# Substitutions in an antibody Fv against Crl

The target was the sigma factor-binding protein Crl from Celerinatantimonas. Its site comprised two largely helical stretches and nearby loops. Structures and binding outcomes were all model predictions, and experiments might show otherwise.

Target sequence: MSTNWPSHGRLISRFNSLGPYLRKPLSSEKEYFFDCLSECANTRLEPEKREFYGWWLKLNVTEQGCFEYQYWYGFFDQQGNWSEQDIPEQYDESVKKTLLDFYAKLAQETQELEIELLPSPSLDISQVLAA

Starting Fv: VH: QVQLQQSGAELVKPGASVKLSCKASGYNFAYGWVYWVKQRPGQGLEWIGEIFPLFGLINFNEKFKSKATLTVDKSSSTAYMQLSSLTSEDSAVYYCTRGKSFNYWGQGTLVTVSA VL: DIQMTQSPASLSVSVGETVTITCRASENIDDNLAWYQQKQGKSPQLLVYAADILADGVPSRFSGSGSGTQYSLKINSLQSEDFGSYYCQHHTGYTITFGGGTKLEIK

Modelled complex:
Amino acid sequence: MSTNWPSHGRLISRFNSLGPYLRKPLSSEKEYFFDCLSECANTRLEPEKREFYGWWLKLNVTEQGCFEYQYWYGFFDQQGNWSEQDIPEQYDESVKKTLLDFYAKLAQETQELEIELLPSPSLDISQVLAA
Amino acid sequence: QVQLQQSGAELVKPGASVKLSCKASGYNFAYGWVYWVKQRPGQGLEWIGEIFPLFGLINFNEKFKSKATLTVDKSSSTAYMQLSSLTSEDSAVYYCTRGKSFNYWGQGTLVTVSA
Amino acid sequence: DIQMTQSPASLSVSVGETVTITCRASENIDDNLAWYQQKQGKSPQLLVYAADILADGVPSRFSGSGSGTQYSLKINSLQSEDFGSYYCQHHTGYTITFGGGTKLEIK
Repeated sequence: MSTNWPSHGRLISRFNSLGPYLRKPLSSEKEYFFDCLSECANTRLEPEKREFYGWWLKLNVTEQGCFEYQYWYGFFDQQGNWSEQDIPEQYDESVKKTLLDFYAKLAQETQELEIELLPSPSLDISQVLAA
Repeated sequence: QVQLQQSGAELVKPGASVKLSCKASGYNFAYGWVYWVKQRPGQGLEWIGEIFPLFGLINFNEKFKSKATLTVDKSSSTAYMQLSSLTSEDSAVYYCTRGKSFNYWGQGTLVTVSA
Repeated sequence: DIQMTQSPASLSVSVGETVTITCRASENIDDNLAWYQQKQGKSPQLLVYAADILADGVPSRFSGSGSGTQYSLKINSLQSEDFGSYYCQHHTGYTITFGGGTKLEIK
């Protein structure tokens, strides 16, 4: 770990400024959690009952002082739980666009922090966002 | 060191288009958002939009979505903004800037729209 | 959309005085606020980010403060080179909004 590694509190502040993605209660010094409720499944429901297609992303702090990312597409239900699933064809492009937009903001942030951003070894090669 | 070098002043007629450039150096251009900002004479600053070179992703201030077109040339580390259907309201200095806190600014390009 | 209301619009002061410029956000912005200085005929330059962190090379007579919806930039012992315009800015996600600016003139 570099002697210039940012504190957990500073990383929380930097990541919170990327947009409404960071889930602070799910994040720790070693793992930062982000999600995006990209497309509403049924806009006719009352706001508190709406469900969404989107993604969530884990950013792991490695012992070498890098960030490793892994992400999933899925569905956010009325109880506030994510489940992994394929995105319906009609939402596929827009959901992917929100993930790429977030990744672009994260990549700029980690570049400014001088911290390397790598795909998790667990990601399939086809899922790597910046090949 | 990070530098943003913008193209020279433009004198253009109403109804024309103009394409402004912003050449970046000193960082990995593909992995940094480039932002564009407008400032009319004696006025404040307005964000126009942003582009992420690696993916070609673009976000606009809604006010400028039909006015400005953002592009990049990654091989030359250059961002471009084209302004269309120019009016006197488009006479301004246009800046490119980089970094989440806008910590690096180009020198600005003056665009004057005059009959 | 977040609106940023900056005050005062202009201010005439003497060298050596202390100046405070304020910026109000229409909602909580979680310290995602920056301050810029723009001298006549020049590009803006970052002074403060994250509400209270001085950018590299900025003199310690500048300070930022505030939280929630209320933020301030303070200049202690004003110097002649401090005249110009000052802008606050909110930047989070897709939202980038500048305040209306404060023109600081030396009396």

Numbering is sequential along each chain. Binder residues are marked heavy or light; unmarked residues belong to Crl. Each variant was made from the best design so far, called the template.

## Heavy Tyr35 to Val

Heavy Tyr35, in CDR-H1, hydrogen-bonded to Gln108. Set against the template, the Val variant was predicted to be inferior. Valine, short and without a hydroxyl, made no lasting contact, and hydrogen bonds to Ala104, Glu112 and Leu18 also disappeared.

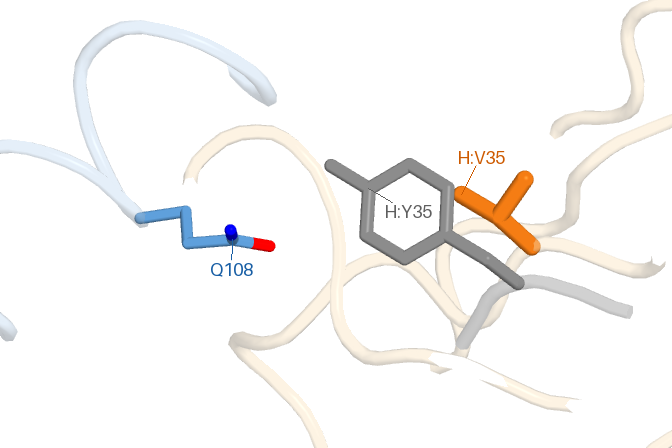
Heavy Tyr35 to Val near Gln108, with the old side chain gray, the new one orange and target residues blue. The close-ups each come from a single predicted structure, whose polar contacts are dashed; the description keeps to bonds found in a majority of the models.

## Light Gly93 to Ala

Light Gly93, in CDR-L3, formed backbone hydrogen bonds with Ser17 and Leu18. Predicted binding was weaker than the template's. Alanine packed against Leu18 and Lys105, but one methyl group apparently could not compensate for losing those bonds.

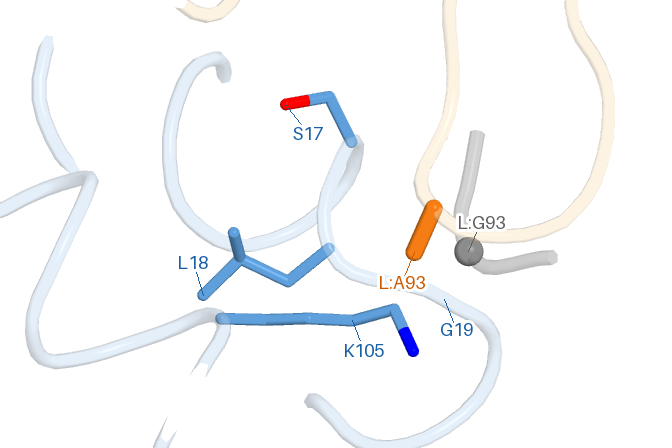
Light Gly93 to Ala near Ser17, Leu18 and Lys105.

## Heavy Tyr35 to Arg

Arginine replaced the heavy-chain tyrosine bonded to Gln108. The computed result was a large loss. No reliable pose emerged, so contacts could not explain it, although a positive charge near Lys105 may have been unfavorable.

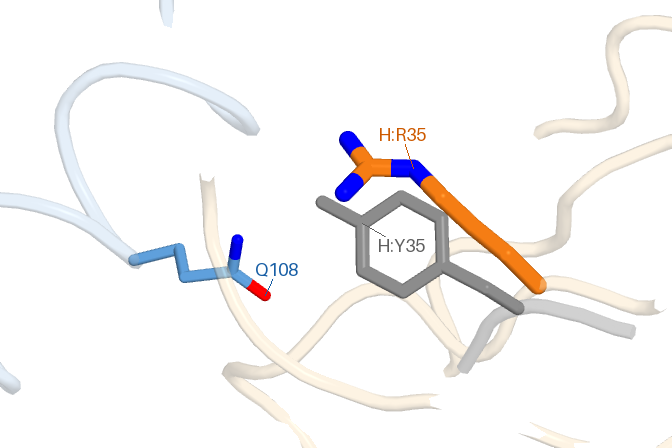
Heavy Tyr35 to Arg near Gln108.

## Heavy Tyr35 to Leu

Leucine next replaced this partner of Gln108. The variant was a weaker predicted binder. Leucine held no steady contact, and new bonds from heavy Ser101 to Glu109 and Glu112 accompanied losses elsewhere. As with valine, a nonpolar side chain seemed a poor substitute for tyrosine's reach and hydroxyl.

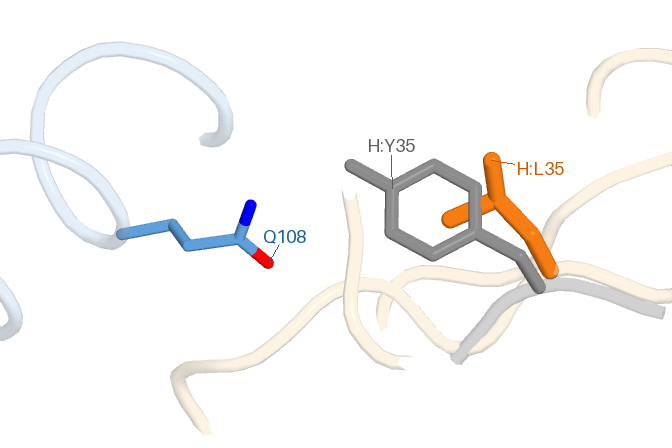
Heavy Tyr35 to Leu near Gln108.

## Heavy Leu57 to Lys and light Gly93 to Leu

Heavy Leu57, in CDR-H2, packed against Leu100, while light Gly93 bonded to Ser17 and Leu18. After both substitutions, the Fv was expected to bind far more loosely. It had no dependable pose, and neither change could be singled out.

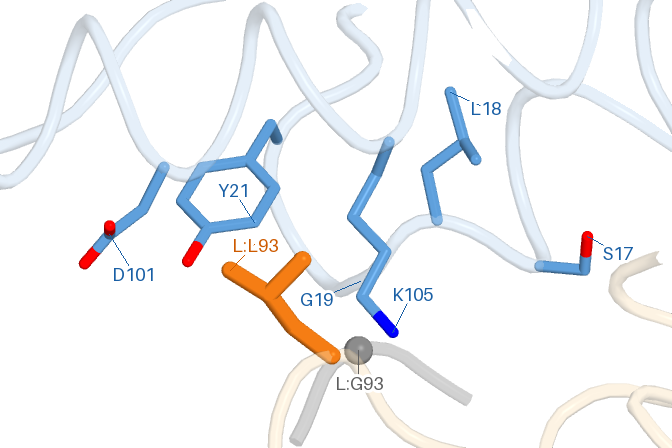
Light Gly93 to Leu near Ser17, Leu18 and Lys105.

## Heavy Lys100 to Pro

Heavy Lys100, in CDR-H3, contacted Ser17, formed a salt bridge with Glu109 and bonded through its backbone to Glu112, but lay near the like-charged Arg14. The Pro variant's modelled binding was far inferior. Proline only grazed Gln108 and Glu109, and CDR-H1 lost bonds to Ala104, Gln108 and Gln111. Its rigid ring and missing backbone NH probably disrupted the loop's fit.

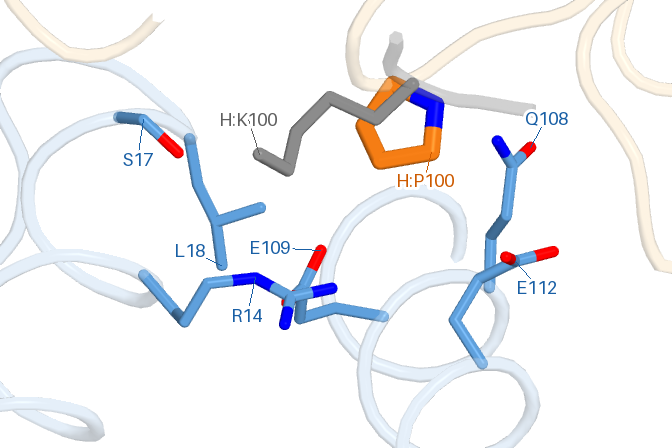
Heavy Lys100 to Pro near Gln108, Glu109 and Glu112.

## Heavy Lys100 to Thr

Threonine replaced the same heavy-chain lysine between Arg14 and Glu109. Predicted binding was stronger, and this variant became the template. Threonine hydrogen-bonded to Glu109 and kept the backbone bond to Glu112. It plausibly relieved repulsion from Arg14 while preserving the polar contacts that proline had lost.

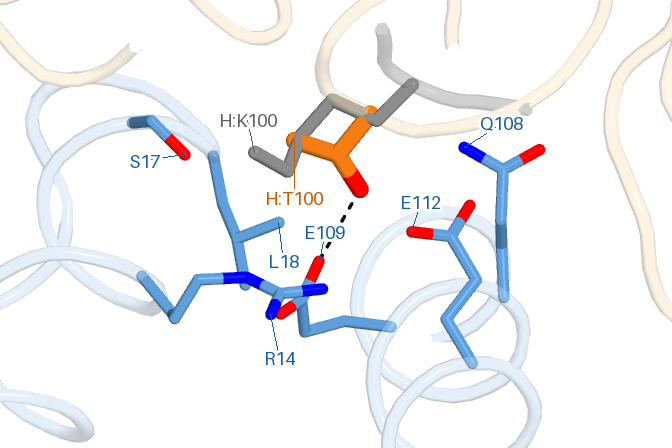
Heavy Lys100 to Thr near Arg14, Glu109 and Glu112.

## Heavy Tyr31 to Trp and Leu57 to Trp

Heavy Tyr31, in CDR-H1, bonded through its backbone to Gln111, and heavy Leu57 contacted Leu100. The prediction was a large loss. Two bulky indoles may have crowded the interface, but without a credible pose the cause remained unresolved.

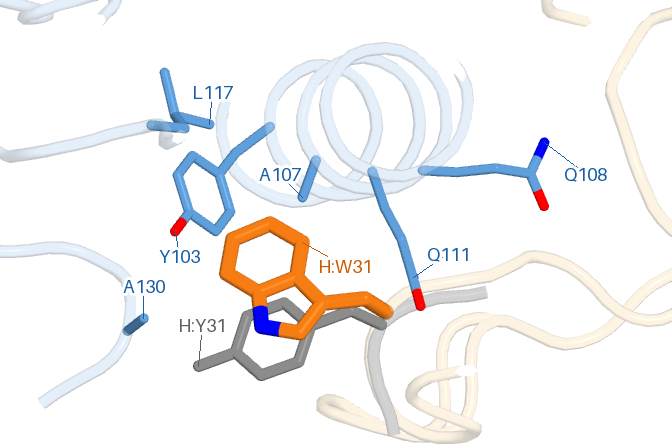
Heavy Tyr31 to Trp, laid onto the template's pose, near Ala107, Gln111 and Ala130.

## Light Asn32 to Arg and Gly93 to Met

Light Asn32, in CDR-L1, rested against Ser17; light Gly93 made backbone bonds to Ser17, Leu18 and Lys105. The variant was a stronger predicted binder and became the template. Arginine hydrogen-bonded to Asn16 and the Gly19 backbone and packed against Pro20. Methionine gave up glycine's bonds but reached Tyr21, Asp101, Phe102 and Lys105. Its flexible chain may have filled space that alanine could not, although neither substitution was tested alone.

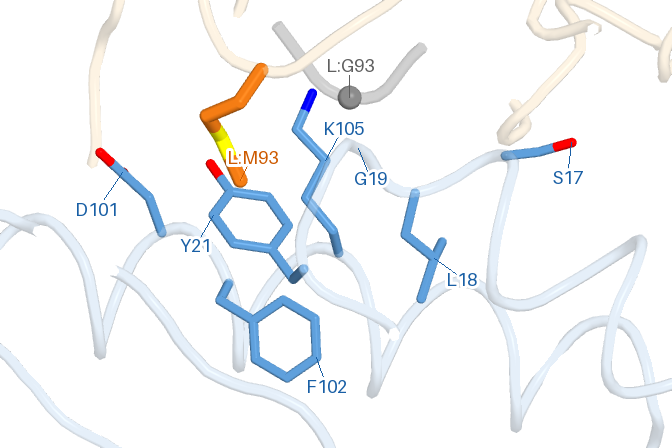
Light Gly93 to Met near Tyr21, Asp101, Phe102 and Lys105.

## Light Thr92 to Gly

Light Thr92, in CDR-L3, only brushed Gly19 and Pro20. After substitution, the Fv was expected to bind about as before, so the template stood. Glycine made marginal contact with Lys105, suggesting that the threonine side chain had contributed little.

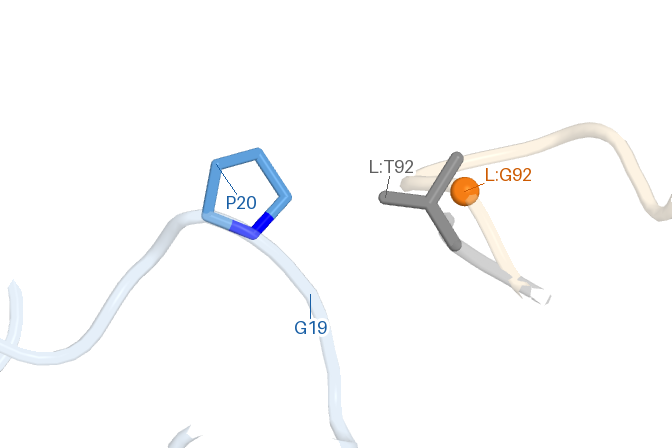
Light Thr92 to Gly near Gly19 and Pro20.

## Heavy Tyr31 to Leu

Heavy Tyr31 held Gln111 through its backbone. The Leu variant was essentially indistinguishable in predicted binding and was not kept. The bond persisted, presumably because it did not require the aromatic ring.

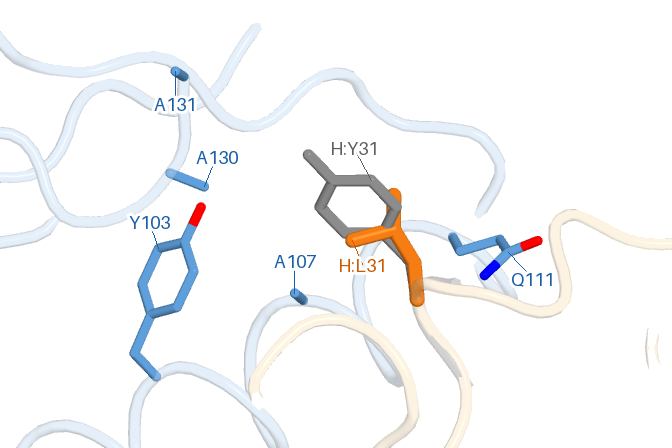
Heavy Tyr31 to Leu near Ala107, Gln111 and Ala130.

## Heavy Leu57 to Val and light Tyr94 to Lys

Heavy Leu57 lay against Leu100, and light Tyr94, in CDR-L3, both packed against and hydrogen-bonded to Asp101. Computed binding was far weaker. Valine scarcely reached Leu100, and lysine found no stable partner despite being opposite in charge to Asp101. Either loss could have been responsible.

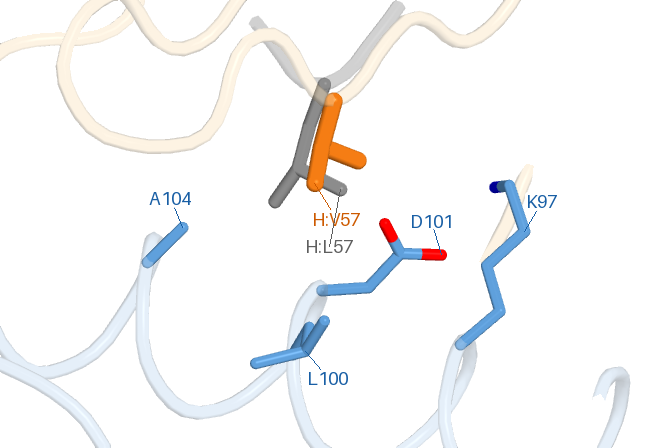
Heavy Leu57 to Val near Lys97, Leu100 and Asp101.

## Heavy Phe55 to Val and Leu57 to Met

Heavy Phe55, in CDR-H2, covered Leu100, Tyr103 and Ala130, while heavy Leu57 also met Leu100. The predicted outcome was a large loss. Methionine packed against Leu100 and Asp101, but valine lost contact, and bonds to Lys97 and Asp101 vanished elsewhere. Uncovering the hydrophobic patch was a plausible cause, though the two changes were not separated.

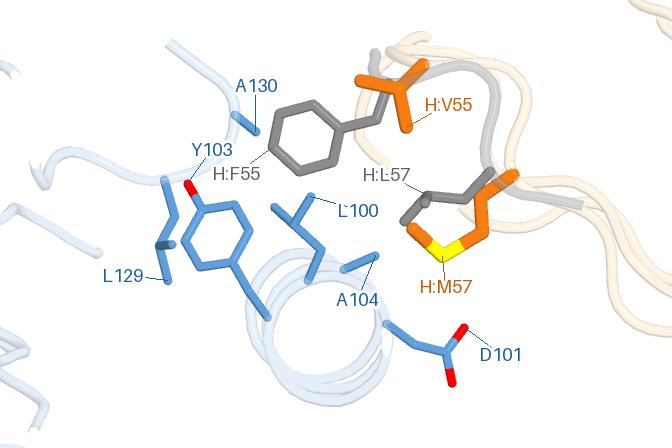
Heavy Phe55 to Val and Leu57 to Met near Leu100, Tyr103 and Ala130.

## Heavy Leu54 to Lys and Ser101 to Phe

Heavy Leu54, in CDR-H2, grazed Ala130; heavy Ser101, in CDR-H3, had no steady partner. The variant was a stronger modelled binder, and both substitutions entered the template. Lysine made no persistent contact, whereas phenylalanine packed against Arg14 and Ser17. Aromatic rings pair well with arginine, which might explain the gain, but the substitutions were not tested separately.

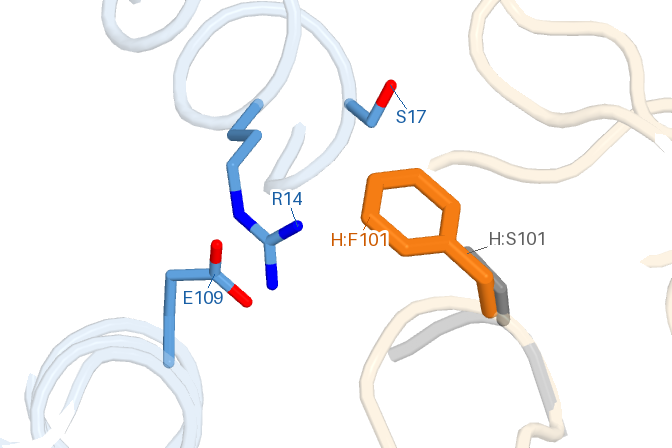
Heavy Ser101 to Phe near Arg14 and Ser17.

## Heavy Tyr35 to Ile and Phe101 to Leu

Heavy Tyr35 now bonded to Lys105 and Gln108, and heavy Phe101 lay against Arg14 and Ser17. After these substitutions, looser binding was predicted. Isoleucine lost both bonds, leucine made only glancing contact, and the salt bridge from heavy Glu50 to Lys105 disappeared. The result resembled earlier aliphatic replacements of heavy Tyr35, leaving the leucine's effect uncertain.

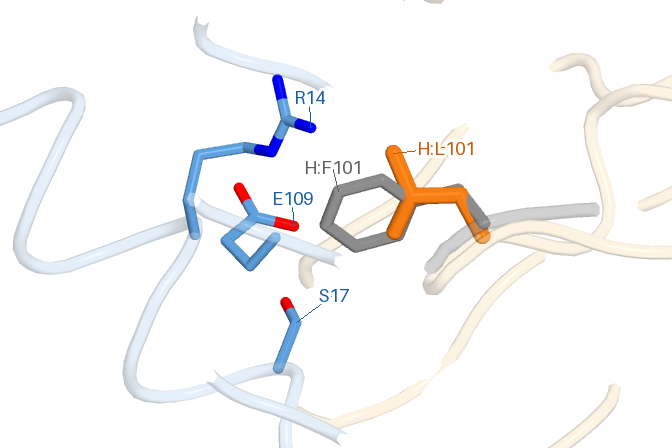
Heavy Phe101 to Leu near Arg14 and Ser17.

## Light Tyr49 to Arg and Ile53 to Val

Light Tyr49, a framework residue, hydrogen-bonded to Arg14, and light Ile53, in CDR-L2, packed against Arg10. The variant's computed binding was far inferior. The pose shifted, neither new residue held a contact, and heavy Phe101 left Arg14. Repulsion between arginines, valine's shorter reach or both may have contributed.

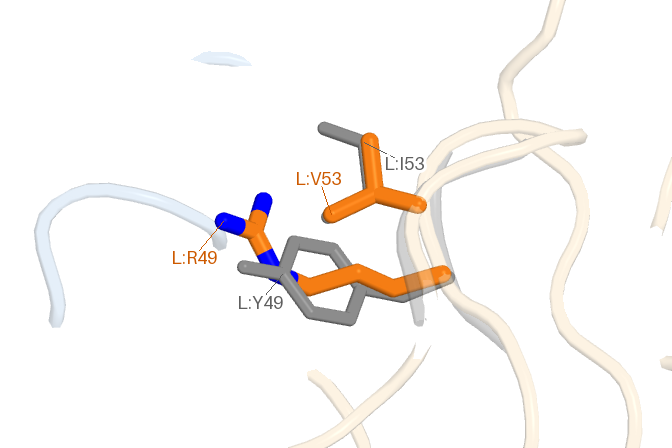
Light Tyr49 to Arg and Ile53 to Val, with the template laid onto the new pose and no target residue close enough to draw.

## Light Thr92 to Val

Light Thr92 skimmed Ser17, Gly19 and Pro20. Predicted binding was roughly equivalent, and the template was retained. Valine packed against Gly19 and Pro20, while light Arg32 lost its Pro20 contact. Together with the glycine variant, this suggested a tolerant position.

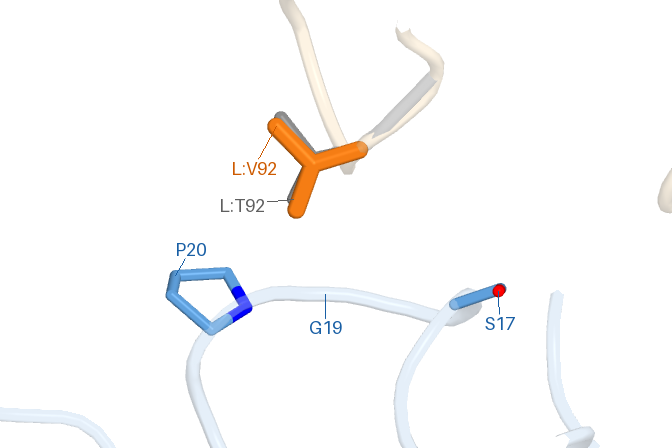
Light Thr92 to Val near Ser17, Gly19 and Pro20.

## The final design

The best design combined heavy Leu54 to Lys, Lys100 to Thr and Ser101 to Phe with light Asn32 to Arg and Gly93 to Met. It was predicted to bind far better than the starting Fv, with a confidently modelled interface.

Final Fv: VH: QVQLQQSGAELVKPGASVKLSCKASGYNFAYGWVYWVKQRPGQGLEWIGEIFPKFGLINFNEKFKSKATLTVDKSSSTAYMQLSSLTSEDSAVYYCTRGTFFNYWGQGTLVTVSA VL: DIQMTQSPASLSVSVGETVTITCRASENIDDRLAWYQQKQGKSPQLLVYAADILADGVPSRFSGSGSGTQYSLKINSLQSEDFGSYYCQHHTMYTITFGGGTKLEIK

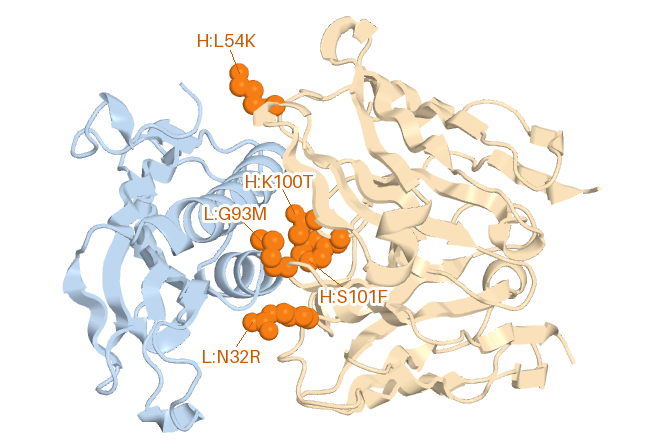
The final complex, with Crl pale blue, the Fv pale orange and substituted side chains as orange spheres.

## What the predictions favored

Along the helix from Lys97 to Glu112, the predictions favored aromatic packing supported by polar bonds. Heavy Trp33 lay across Asp101, Ala104, Lys105 and Gln108, with heavy Glu50 pairing with Lys105, although neither binder residue was varied. Heavy position 35 favored tyrosine bonded to Gln108, and heavy position 100 favored small, neutral, polar threonine beside Glu109. Paired substitutions supported keeping hydrophobic heavy Phe55 and Leu57 over Leu100, and light Tyr94 against Asp101.

On the stretch from Arg10 to Tyr21, the evidence also came from pairs. It favored an aromatic heavy residue 101 and light Tyr49 at Arg14, light Ile53 at Arg10, a long hydrogen-bond donor at light 32 for Asn16, and flexible methionine at light 93 reaching Tyr21 and Phe102.

Heavy position 31 and light position 92 tolerated the single substitutions tried. The predictions argued against aliphatic residues or arginine at heavy 35, proline at heavy 100 and alanine at light 93, and more tentatively against positive charge near Arg14 or shortening the side chains over Leu100.